Scientist: The starting design is a 93-residue minibinder, and its target is a DUF2487 family protein from Hyphomicrobium, possibly just one domain of it.

Target: MINIDEMKKRILGTLEEAGNECVISLLPDVIDPTGDRRELEILTRSLRELLSEGSISIRMTSLPHGRQPLSAVDGLAEIDKLSSNYIFNTHERCWEDSRSEGPPYFQIPEPEVVLTKTGREKSVALLEKLGHEWWR

Starting design: MLNEDEAAELLREIYDEVKFIRENDIPVPNSKMYFKKKIAFIEQRVNNLPNLKKSLREIKKVMKDKDDDLSKEDMDKLMKAIKEVIKEFGKGS

Predicted complex (target, then binder):
């Protein structure tokens, strides 16, 4: 099972390379899922730590007012909902949003993870040190 | 799970959608996240195809910039990146 420190690095590296990501889009870049719910617990804790450190901010994808970052308190509240919102699809071997049916996904509000200036500085330094594909 | 042909078929559908939007000046709010989600849908279903999964991550990098919407230049880059992946992994012509 991947530890928190490794998950935080994967999140930062992915965000620097791909830009902003909603959590369902971030998931395939940071874990190879097995269906163990500890995967979601580690993801949740990692996002909480990164938010608390000021390395990321959270905004919602809802139209048209989802562009502004949430407060730290509201961001933590949205992160805490992730574990209950996702179910594992054993046939497809992936985590899915239980509130969502297949494509299109665009109408369900969900958290989007955004690097802050501090987070970007950490991510750039991280990728310079480790390379762009170290966990793959 | 998807095989390479099934993934390429879904990528062609995304390519056609981007082309249609680009050619007809259709407004799509938050279009970068809209298409990142579509790429991620495929990415989640090809964990057994690591080279294809890597190529899908490269497509998402086209949409890195902080603007939430794809410019016409972004759409051209996105179409090119998708087409290159289809060419490499797709067997239908």
């Amino acid at each position: 099972m991947i530890n928190i420190d490794e998950m935080k690095k994967r999140i930062l590296g992915t965000l620097e390379e791909a830009g902003n990501e909603c959590v369902i889009s971030l998931l395939p870049d940071v874990i190879d899922p097995t269906g163990d719910r500890r995967e979601l617990e580690i993801l949740t804790r990692s996002l909480r730590e990164l938010l608390s450190e000021g390395s990321i901010s959270i905004r919602m994808t809802s139209l048209p007012h989802g562009r502004q970052p949430l407060s730290a308190v509201d961001g933590l509240a949205e992160i805490d909902k992730l574990s209950s919102n996702y179910i594992f699809n054993t046939h497809e071997r992936c985590w899915e949003d239980s509130r969502s049916e297949g494509p299109p996904y665009f109408q369900i509000p969900e958290p989007e993870v955004v690097l802050t200036k501090t987070g970007r500085e950490k991510s750039v330094a991280l990728l310079e040190k480790l390379g762009h594909e170290w966990w793959r | 799970m998807l095989n390479e042909d099934e993934a390429a078929e879904l990528l062609r559908e995304i390519y056609d959608e981007v082309k249609f939007i680009r050619e007809n000046d259709i407004p799509v709010p938050n279009s970068k996240m809209y298409f990142k989600k579509k790429i991620a849908f495929i990415e989640q279903r090809v964990n057994n195809l690591p080279n294809l999964k890597k190529s899908l991550r490269e497509i998402k990098k086209v949409m890195k910039d902080k603007d939430d919407d794809l410019s016409k230049e972004d759409m051209d880059k996105l179409m090119k990146a998708i087409k290159e992946v289809i060419k490499e992994f797709g067997k239908g012509s």

How does it sit?

Colleague: The structures and binding effects here are all computed, not measured. The binder's second helix lies across target Cys22, Ser25, Pro28 and Cys94. Its third helix and the following loop offer lysines and arginines to acidic target residues, including Glu16, Glu17, Glu21 and Asp29. Each trial mutates the parent sequence, meaning the best binder so far.

Scientist: Take Phe41→Ser + Asp68→Trp. Phe41 rests on target Pro103, and Asp68 forms salt bridges with target Arg59 and Arg67. Which binds more strongly, variant or parent?

Colleague: The parent, by a wide predicted margin. Ser41 has no steady contact, Trp68 lies against target Arg59, Thr61, Gly66 and Arg67, and the binder shifts position. Losing either the aromatic packing or the charge pairing could be responsible.

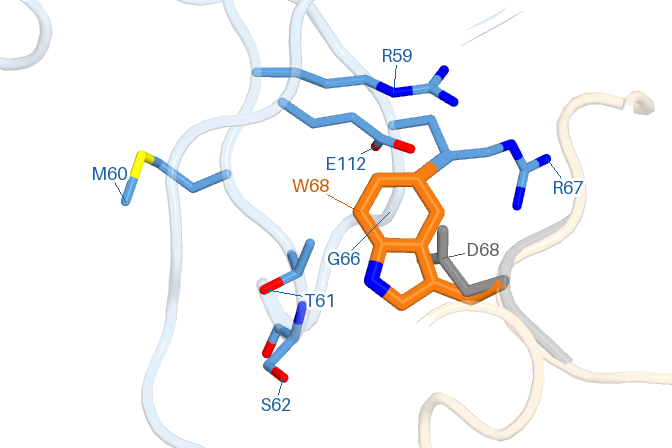
Asp68→Trp near target Arg59, Thr61 and Arg67, with the old binder overlaid on the new pose; the old side chain is gray, the new one orange and target residues blue. Throughout, dashed lines are the polar contacts of just the one model drawn; only those that persist from model to model count as bonds in the text.

Scientist: Is Met1→Leu + Arg57→Thr likely to hurt? Met1 touches target Glu92 and Arg93. Arg57 meets target Asp29 and Arg136 and pairs with Glu133.

Colleague: Yes, it likely does. Leu1 only grazes target His91 and Glu92, while Thr57 hydrogen-bonds to Asp29 but loses the salt bridge. Both mutations give something up, so neither can be singled out.

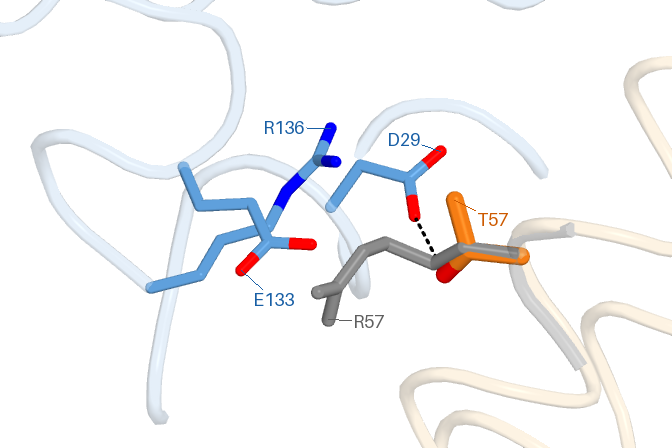
Arg57→Thr with target Asp29, Glu133 and Arg136.

Scientist: Asn48 sits in a binder loop without a steady target contact. What does Asn48→Gln do to binding?

Colleague: Binding is predicted to stay about the same. Gln48 makes no lasting contact either, so the extra length probably goes unused.

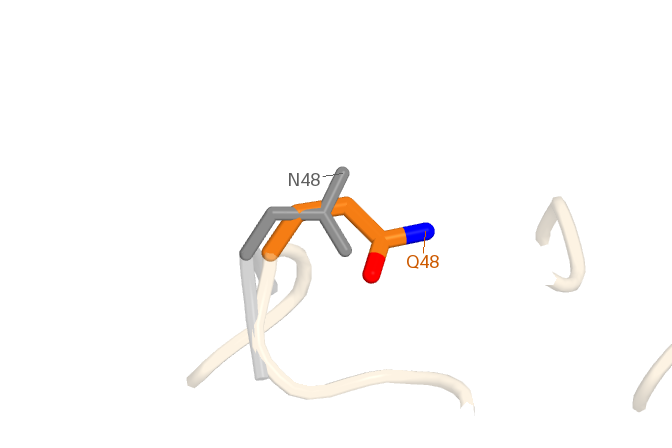
Asn48→Gln, with no target residue close enough to draw.

Scientist: Met1's backbone hydrogen-bonds to target Glu92, and Lys36 bonds to the backbone of target Ala18 and Asn20. True or false: Met1→Arg + Lys36→Pro strengthens binding.

Colleague: False; predicted binding is much weaker, and the pose moves. Arg1 pairs with target Asp32 but sits near the positive Arg93. Pro36 merely brushes target Ser25. Proline cannot replace lysine's hydrogen bonds and may distort the second helix, though its effect isn't isolated.

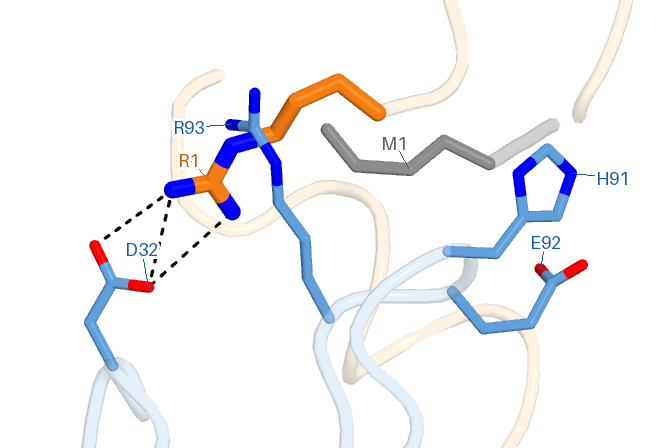
Met1→Arg with target Asp32, His91, Glu92 and Arg93.

Scientist: Ala40 sits against target Ser25. How does Ala40→Ile rank against the parent sequence?

Colleague: Far below it in the predictions. Ile40 still touches Ser25, but binder Met33 loses target Glu21, Lys37 loses target Cys22, and Lys60 loses its bond to the Ser25 backbone. The branched side chain seems too bulky here, disturbing contacts on both helices.

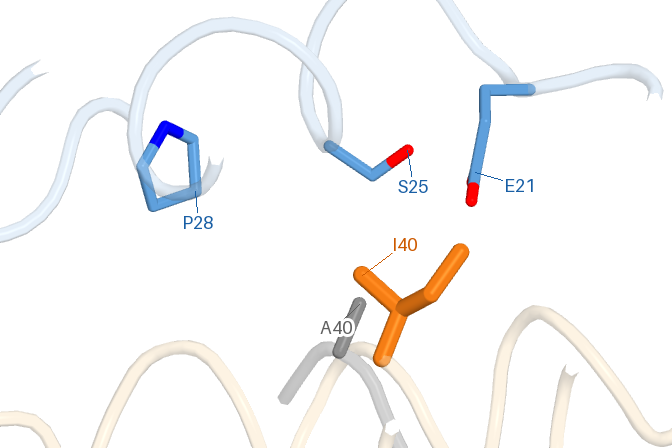
Ala40→Ile with target Glu21, Ser25 and Pro28.

Scientist: Would Phe41→Ile + Lys60→Leu harm the interaction? Phe41 has its contact with target Pro103, while Lys60 pairs with target Glu21 and Asp29 and hydrogen-bonds to Ser25.

Colleague: Yes, the predicted harm is large. Ile41 has no stable partner, and Leu60 hardly reaches target Ala18. Binder Glu43 and Lys53 also come off target Pro28. Leucine cannot satisfy that acidic, polar patch, although the lost phenylalanine may contribute too.

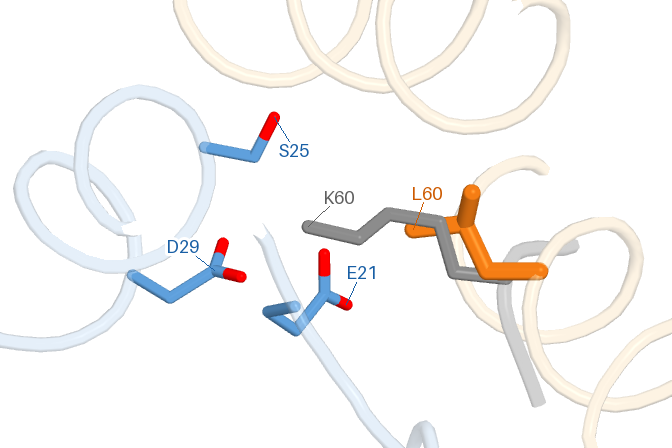
Lys60→Leu with target Glu21, Ser25 and Asp29.

Scientist: Gln44 lies against target Pro28 and Cys94. Sum up the effect of Gln44→Phe.

Colleague: Sharply reduced binding is predicted. Phe44 keeps those neighbours and adds target Leu27 and Pro33, but binder Lys53 stops packing against Pro28. The ring may crowd the site, so touching more of the target need not mean fitting it better.

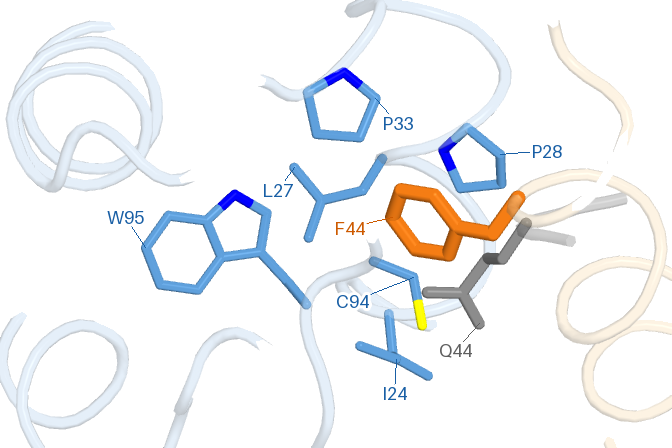
Gln44→Phe with target Leu27, Pro28, Pro33 and Cys94.

Scientist: Lys37 touches target Cys22 and forms a salt bridge with Glu110. True or false: Lys37→Phe improves binding.

Colleague: False; it is expected to weaken. Phe37 nestles against target Cys22, Ile24 and Tyr105, but the salt bridge is gone. Lysine offers both a greasy stem and a charged tip, and extra packing apparently cannot replace the tip.

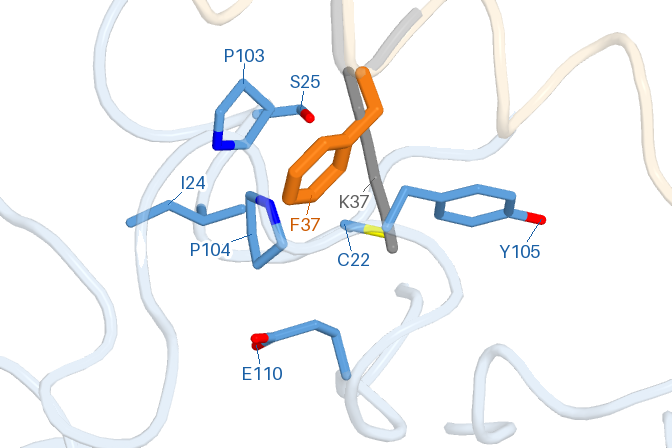
Lys37→Phe with target Cys22, Ile24, Tyr105 and Glu110.

Scientist: Back to Lys60, with its bonds to target Glu21, Ser25 and Asp29. Which is stronger, Lys60→Arg or the parent?

Colleague: Neither; they look equivalent in the predictions. Arg60 keeps both salt bridges but drops the hydrogen bonds to Ser25, while binder Lys36 picks up target Glu21. Positive charge is probably what this position needs most.

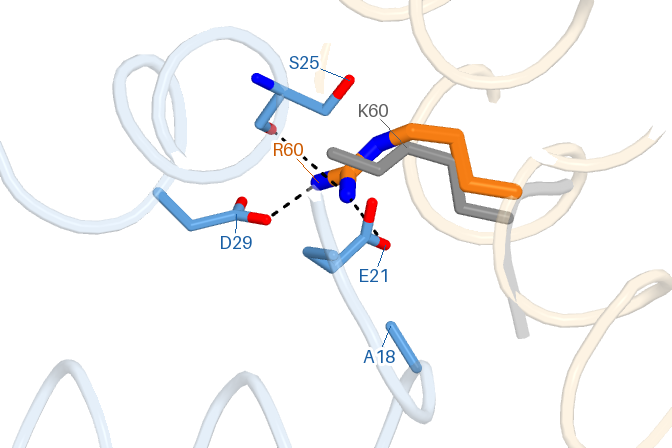
Lys60→Arg with target Ala18, Glu21, Ser25 and Asp29.

Scientist: Should Tyr34→Ile + Arg45→His hurt? Tyr34 has no steady contact. Arg45 touches target Cys94 and pairs with Glu92 and Glu96.

Colleague: Yes, weaker binding is expected. Ile34 reaches target Phe106, but His45 keeps only Glu92, through packing and a hydrogen bond. Histidine is shorter and mostly neutral, so the missing salt bridges are a plausible cause, though the mutations come together.

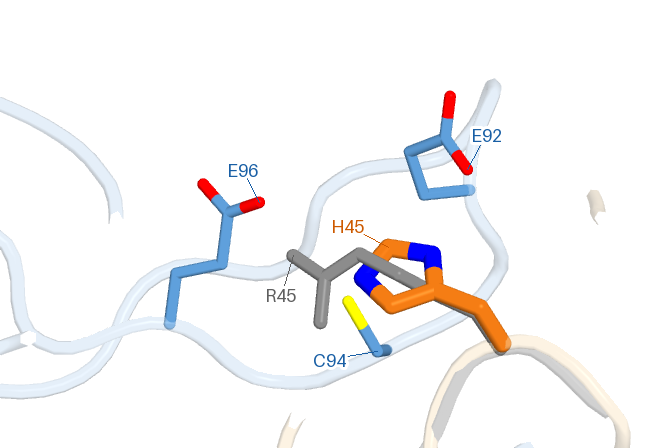
Arg45→His with target Glu92, Cys94 and Glu96.

Scientist: Met33 fits against target Glu21, Cys22 and Glu112. What is the consequence of Met33→Phe?

Colleague: Reduced binding, as modelled. Phe33 keeps Cys22 and Glu112 but loses Glu21. A flexible methionine may follow this surface better than a rigid ring.

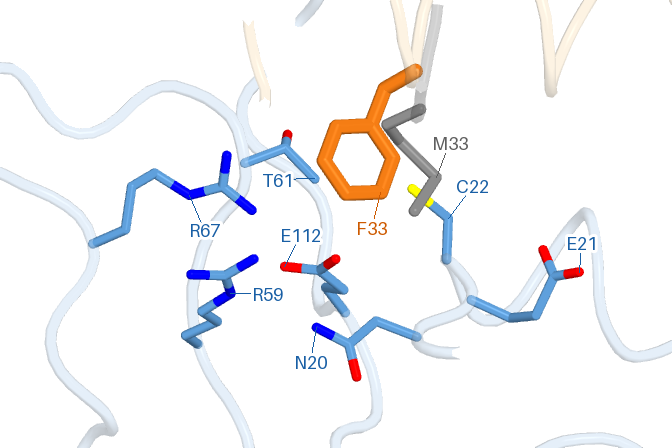
Met33→Phe with target Glu21, Cys22 and Glu112.

Scientist: Glu43 touches target Pro28, close to the similarly charged Asp29, and Gln44 contacts target Pro28 and Cys94. True or false: Glu43→Gln + Gln44→Asn strengthens binding.

Colleague: True, predicted binding improves, and this becomes the parent sequence. Gln43 stays on Pro28 and hydrogen-bonds to Asp29, replacing a likely repulsion. Asn44 keeps its predecessor's contacts with a shorter side chain. Binder Asn47 now reaches target Pro33 and the backbone of Arg93. Charge relief and a closer fit could both contribute, so the credit belongs to the pair.

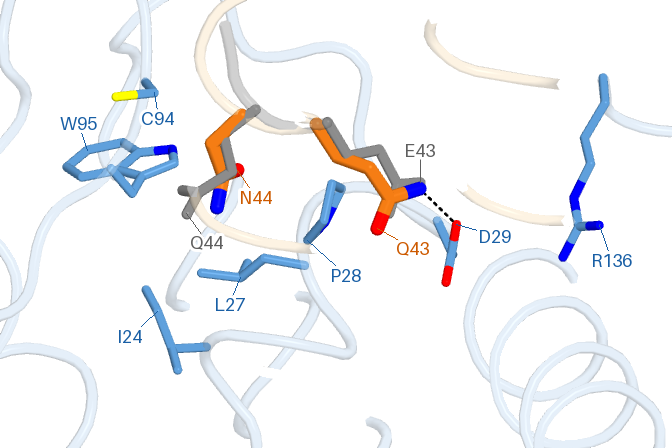
Glu43→Gln + Gln44→Asn with target Pro28, Asp29 and Cys94.

Scientist: In this parent, Met1 touches target Glu92, and Arg57 lies against target Asp29 and the positive Arg136. Rank Met1→Gln + Arg57→Thr against it.

Colleague: The parent is predicted to bind more strongly. Gln1 bonds to the Glu92 backbone but no longer packs there, and Thr57 again bonds to Asp29. Removing the like charge near Arg136 isn't enough. Both trials with Thr57 also replace Met1, so either position could explain the losses.

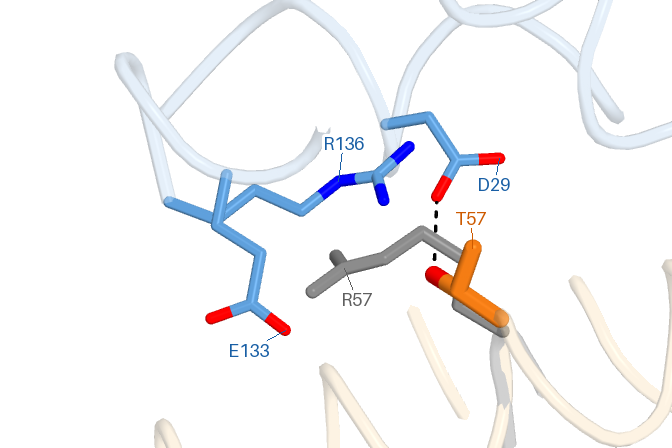
Arg57→Thr with target Asp29, Glu133 and Arg136.

Scientist: Tyr34 still has no steady partner on the target. Is Tyr34→Leu likely to hurt?

Colleague: No, it should actually help, and it joins the parent sequence. Leu34 only skims target Phe106 and Gln107. Binder Lys36 gains a salt bridge with target Glu21, and Lys37 bonds to the Phe106 backbone, while salt bridges to target Glu110 and Glu17 disappear. Leucine may let its neighbours settle differently, but the contacts don't clearly explain the gain.

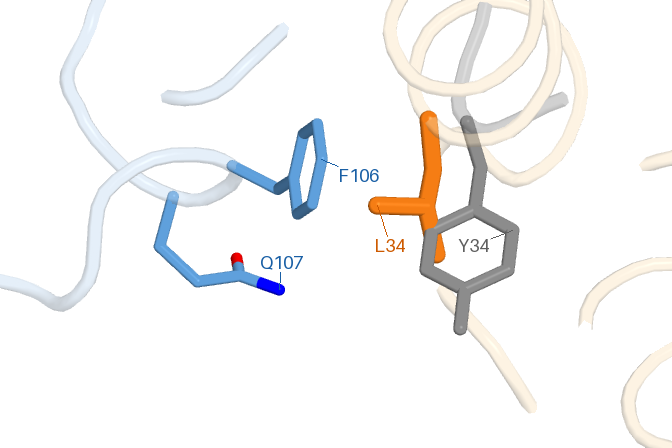
Tyr34→Leu with target Phe106 and Gln107.

Scientist: Phe41 now rests on target Phe106. Lys64 bonds to target Glu16 and touches Ala18 and Gly19, near the positive Arg120. What follows from Phe41→Leu + Lys64→Ala?

Colleague: Lower predicted binding. Leu41 contacts target Tyr105 and Phe106, but Ala64 retains only Ala18, and binder Lys36 lets go of target Glu21. Losing the Glu16 salt bridge may matter, as may losing the aromatic ring.

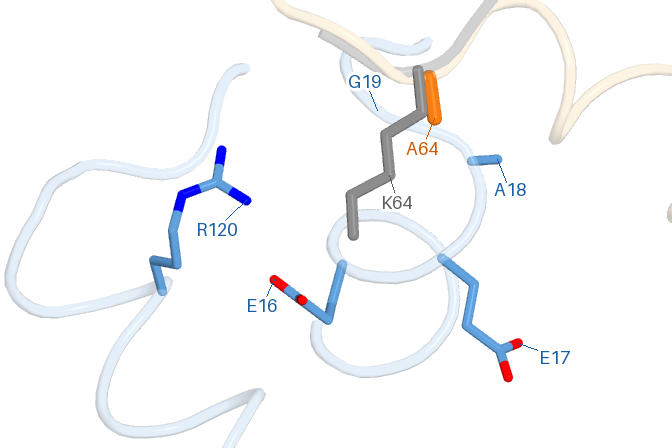
Lys64→Ala with target Glu16, Ala18, Gly19 and Arg120.

Scientist: Leu34 skims target Phe106 and Gln107, while Asn47 touches target Pro33 and bonds to the Arg93 backbone. True or false: Leu34→Gln + Asn47→Phe tightens binding.

Colleague: False; the modelled binding is far weaker. Gln34 packs against Phe106, but Phe47 scarcely touches Arg93, and its ring cannot supply that hydrogen bond. Binder Met33 also loses target Glu112, and Lys36 loses target Glu21. Either mutation could contribute.

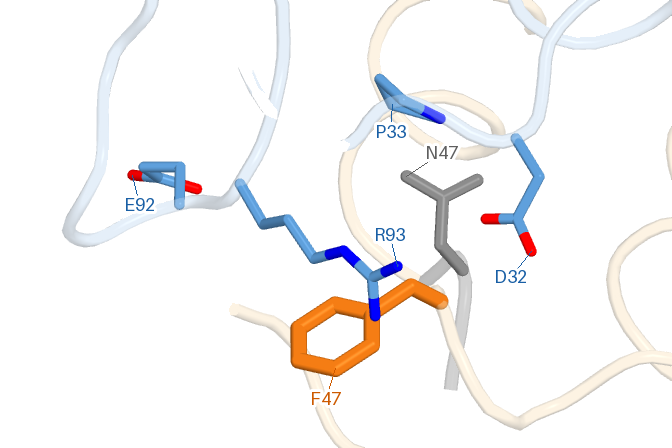
Asn47→Phe with target Asp32, Pro33, Glu92 and Arg93.

Scientist: Pro29, in a binder loop, just brushes target Arg67. Which comes out ahead, Pro29→Gln or the parent?

Colleague: They are predicted to be about level, so the parent stays. Gln29 makes only glancing contact with target Leu63 and Arg67, which suggests a peripheral position.

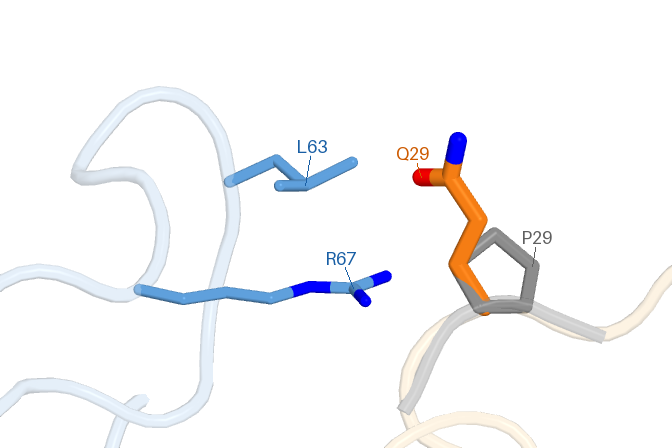
Pro29→Gln with target Leu63 and Arg67.

Scientist: Ala40 sits on target Ser25, and Asn44 on target Pro28 and Cys94. Would Ala40→Ser + Asn44→Met be harmful?

Colleague: Yes, it likely weakens binding. Ser40 adds a hydrogen bond to the Ser25 backbone and Met44 reaches target Ile24, but binder Lys37 loses Ile24 and Lys36 loses target Glu21. Crowding would fit the earlier single mutations at these positions, though this pair doesn't separate the two.

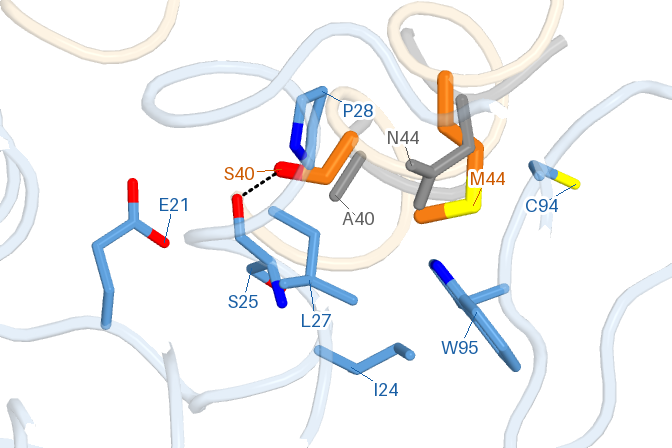
Ala40→Ser + Asn44→Met with target Ile24, Ser25, Pro28 and Cys94.

Scientist: Which design is best overall?

Colleague: The one carrying Tyr34→Leu + Glu43→Gln + Gln44→Asn. It is predicted to bind far better than the start, with a confidently modelled interface.

Final design: MLNEDEAAELLREIYDEVKFIRENDIPVPNSKMLFKKKIAFIQNRVNNLPNLKKSLREIKKVMKDKDDDLSKEDMDKLMKAIKEVIKEFGKGS

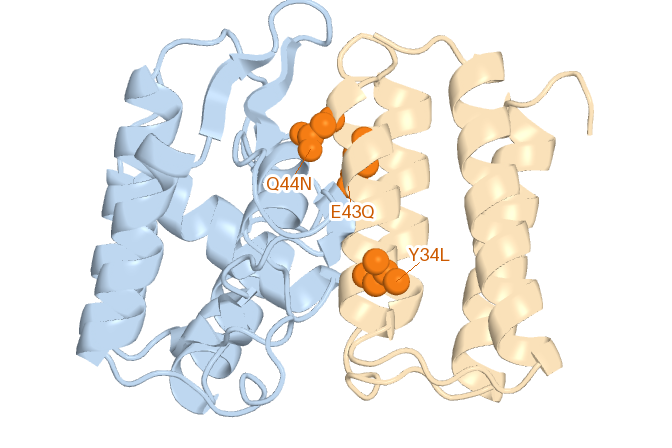
The whole final complex, with the target pale blue, the binder pale orange and side chains that differ from the start as orange spheres.

Scientist: So what does this target want from a binder?

Colleague: The predictions favor a close-fitting second helix. That means small Ala40 against target Ser25, compact Asn44 against target Pro28 and Cys94, and neutral Gln43 beside target Asp29, the last two supported as a pair. Flexible Met33 and Lys37 suit the surface around target Cys22, and leucine does better than tyrosine at binder position 34.

They also favor positive side chains facing the target's acids, with lysine or arginine at binder position 60, between target Glu21 and Asp29. Binder Lys36, Arg45, Arg57 and Lys64 look worth keeping, as do Met1, Phe41, Asn47 and Asp68, though these are only ever changed alongside another residue. Binder positions 29 and 48 tolerate glutamine without benefit.

The things to avoid are bulk at binder positions 40 and 44, phenylalanine at 33 or 37, and probably a negative charge at 43, proline at 36 or an uncharged side chain at 60.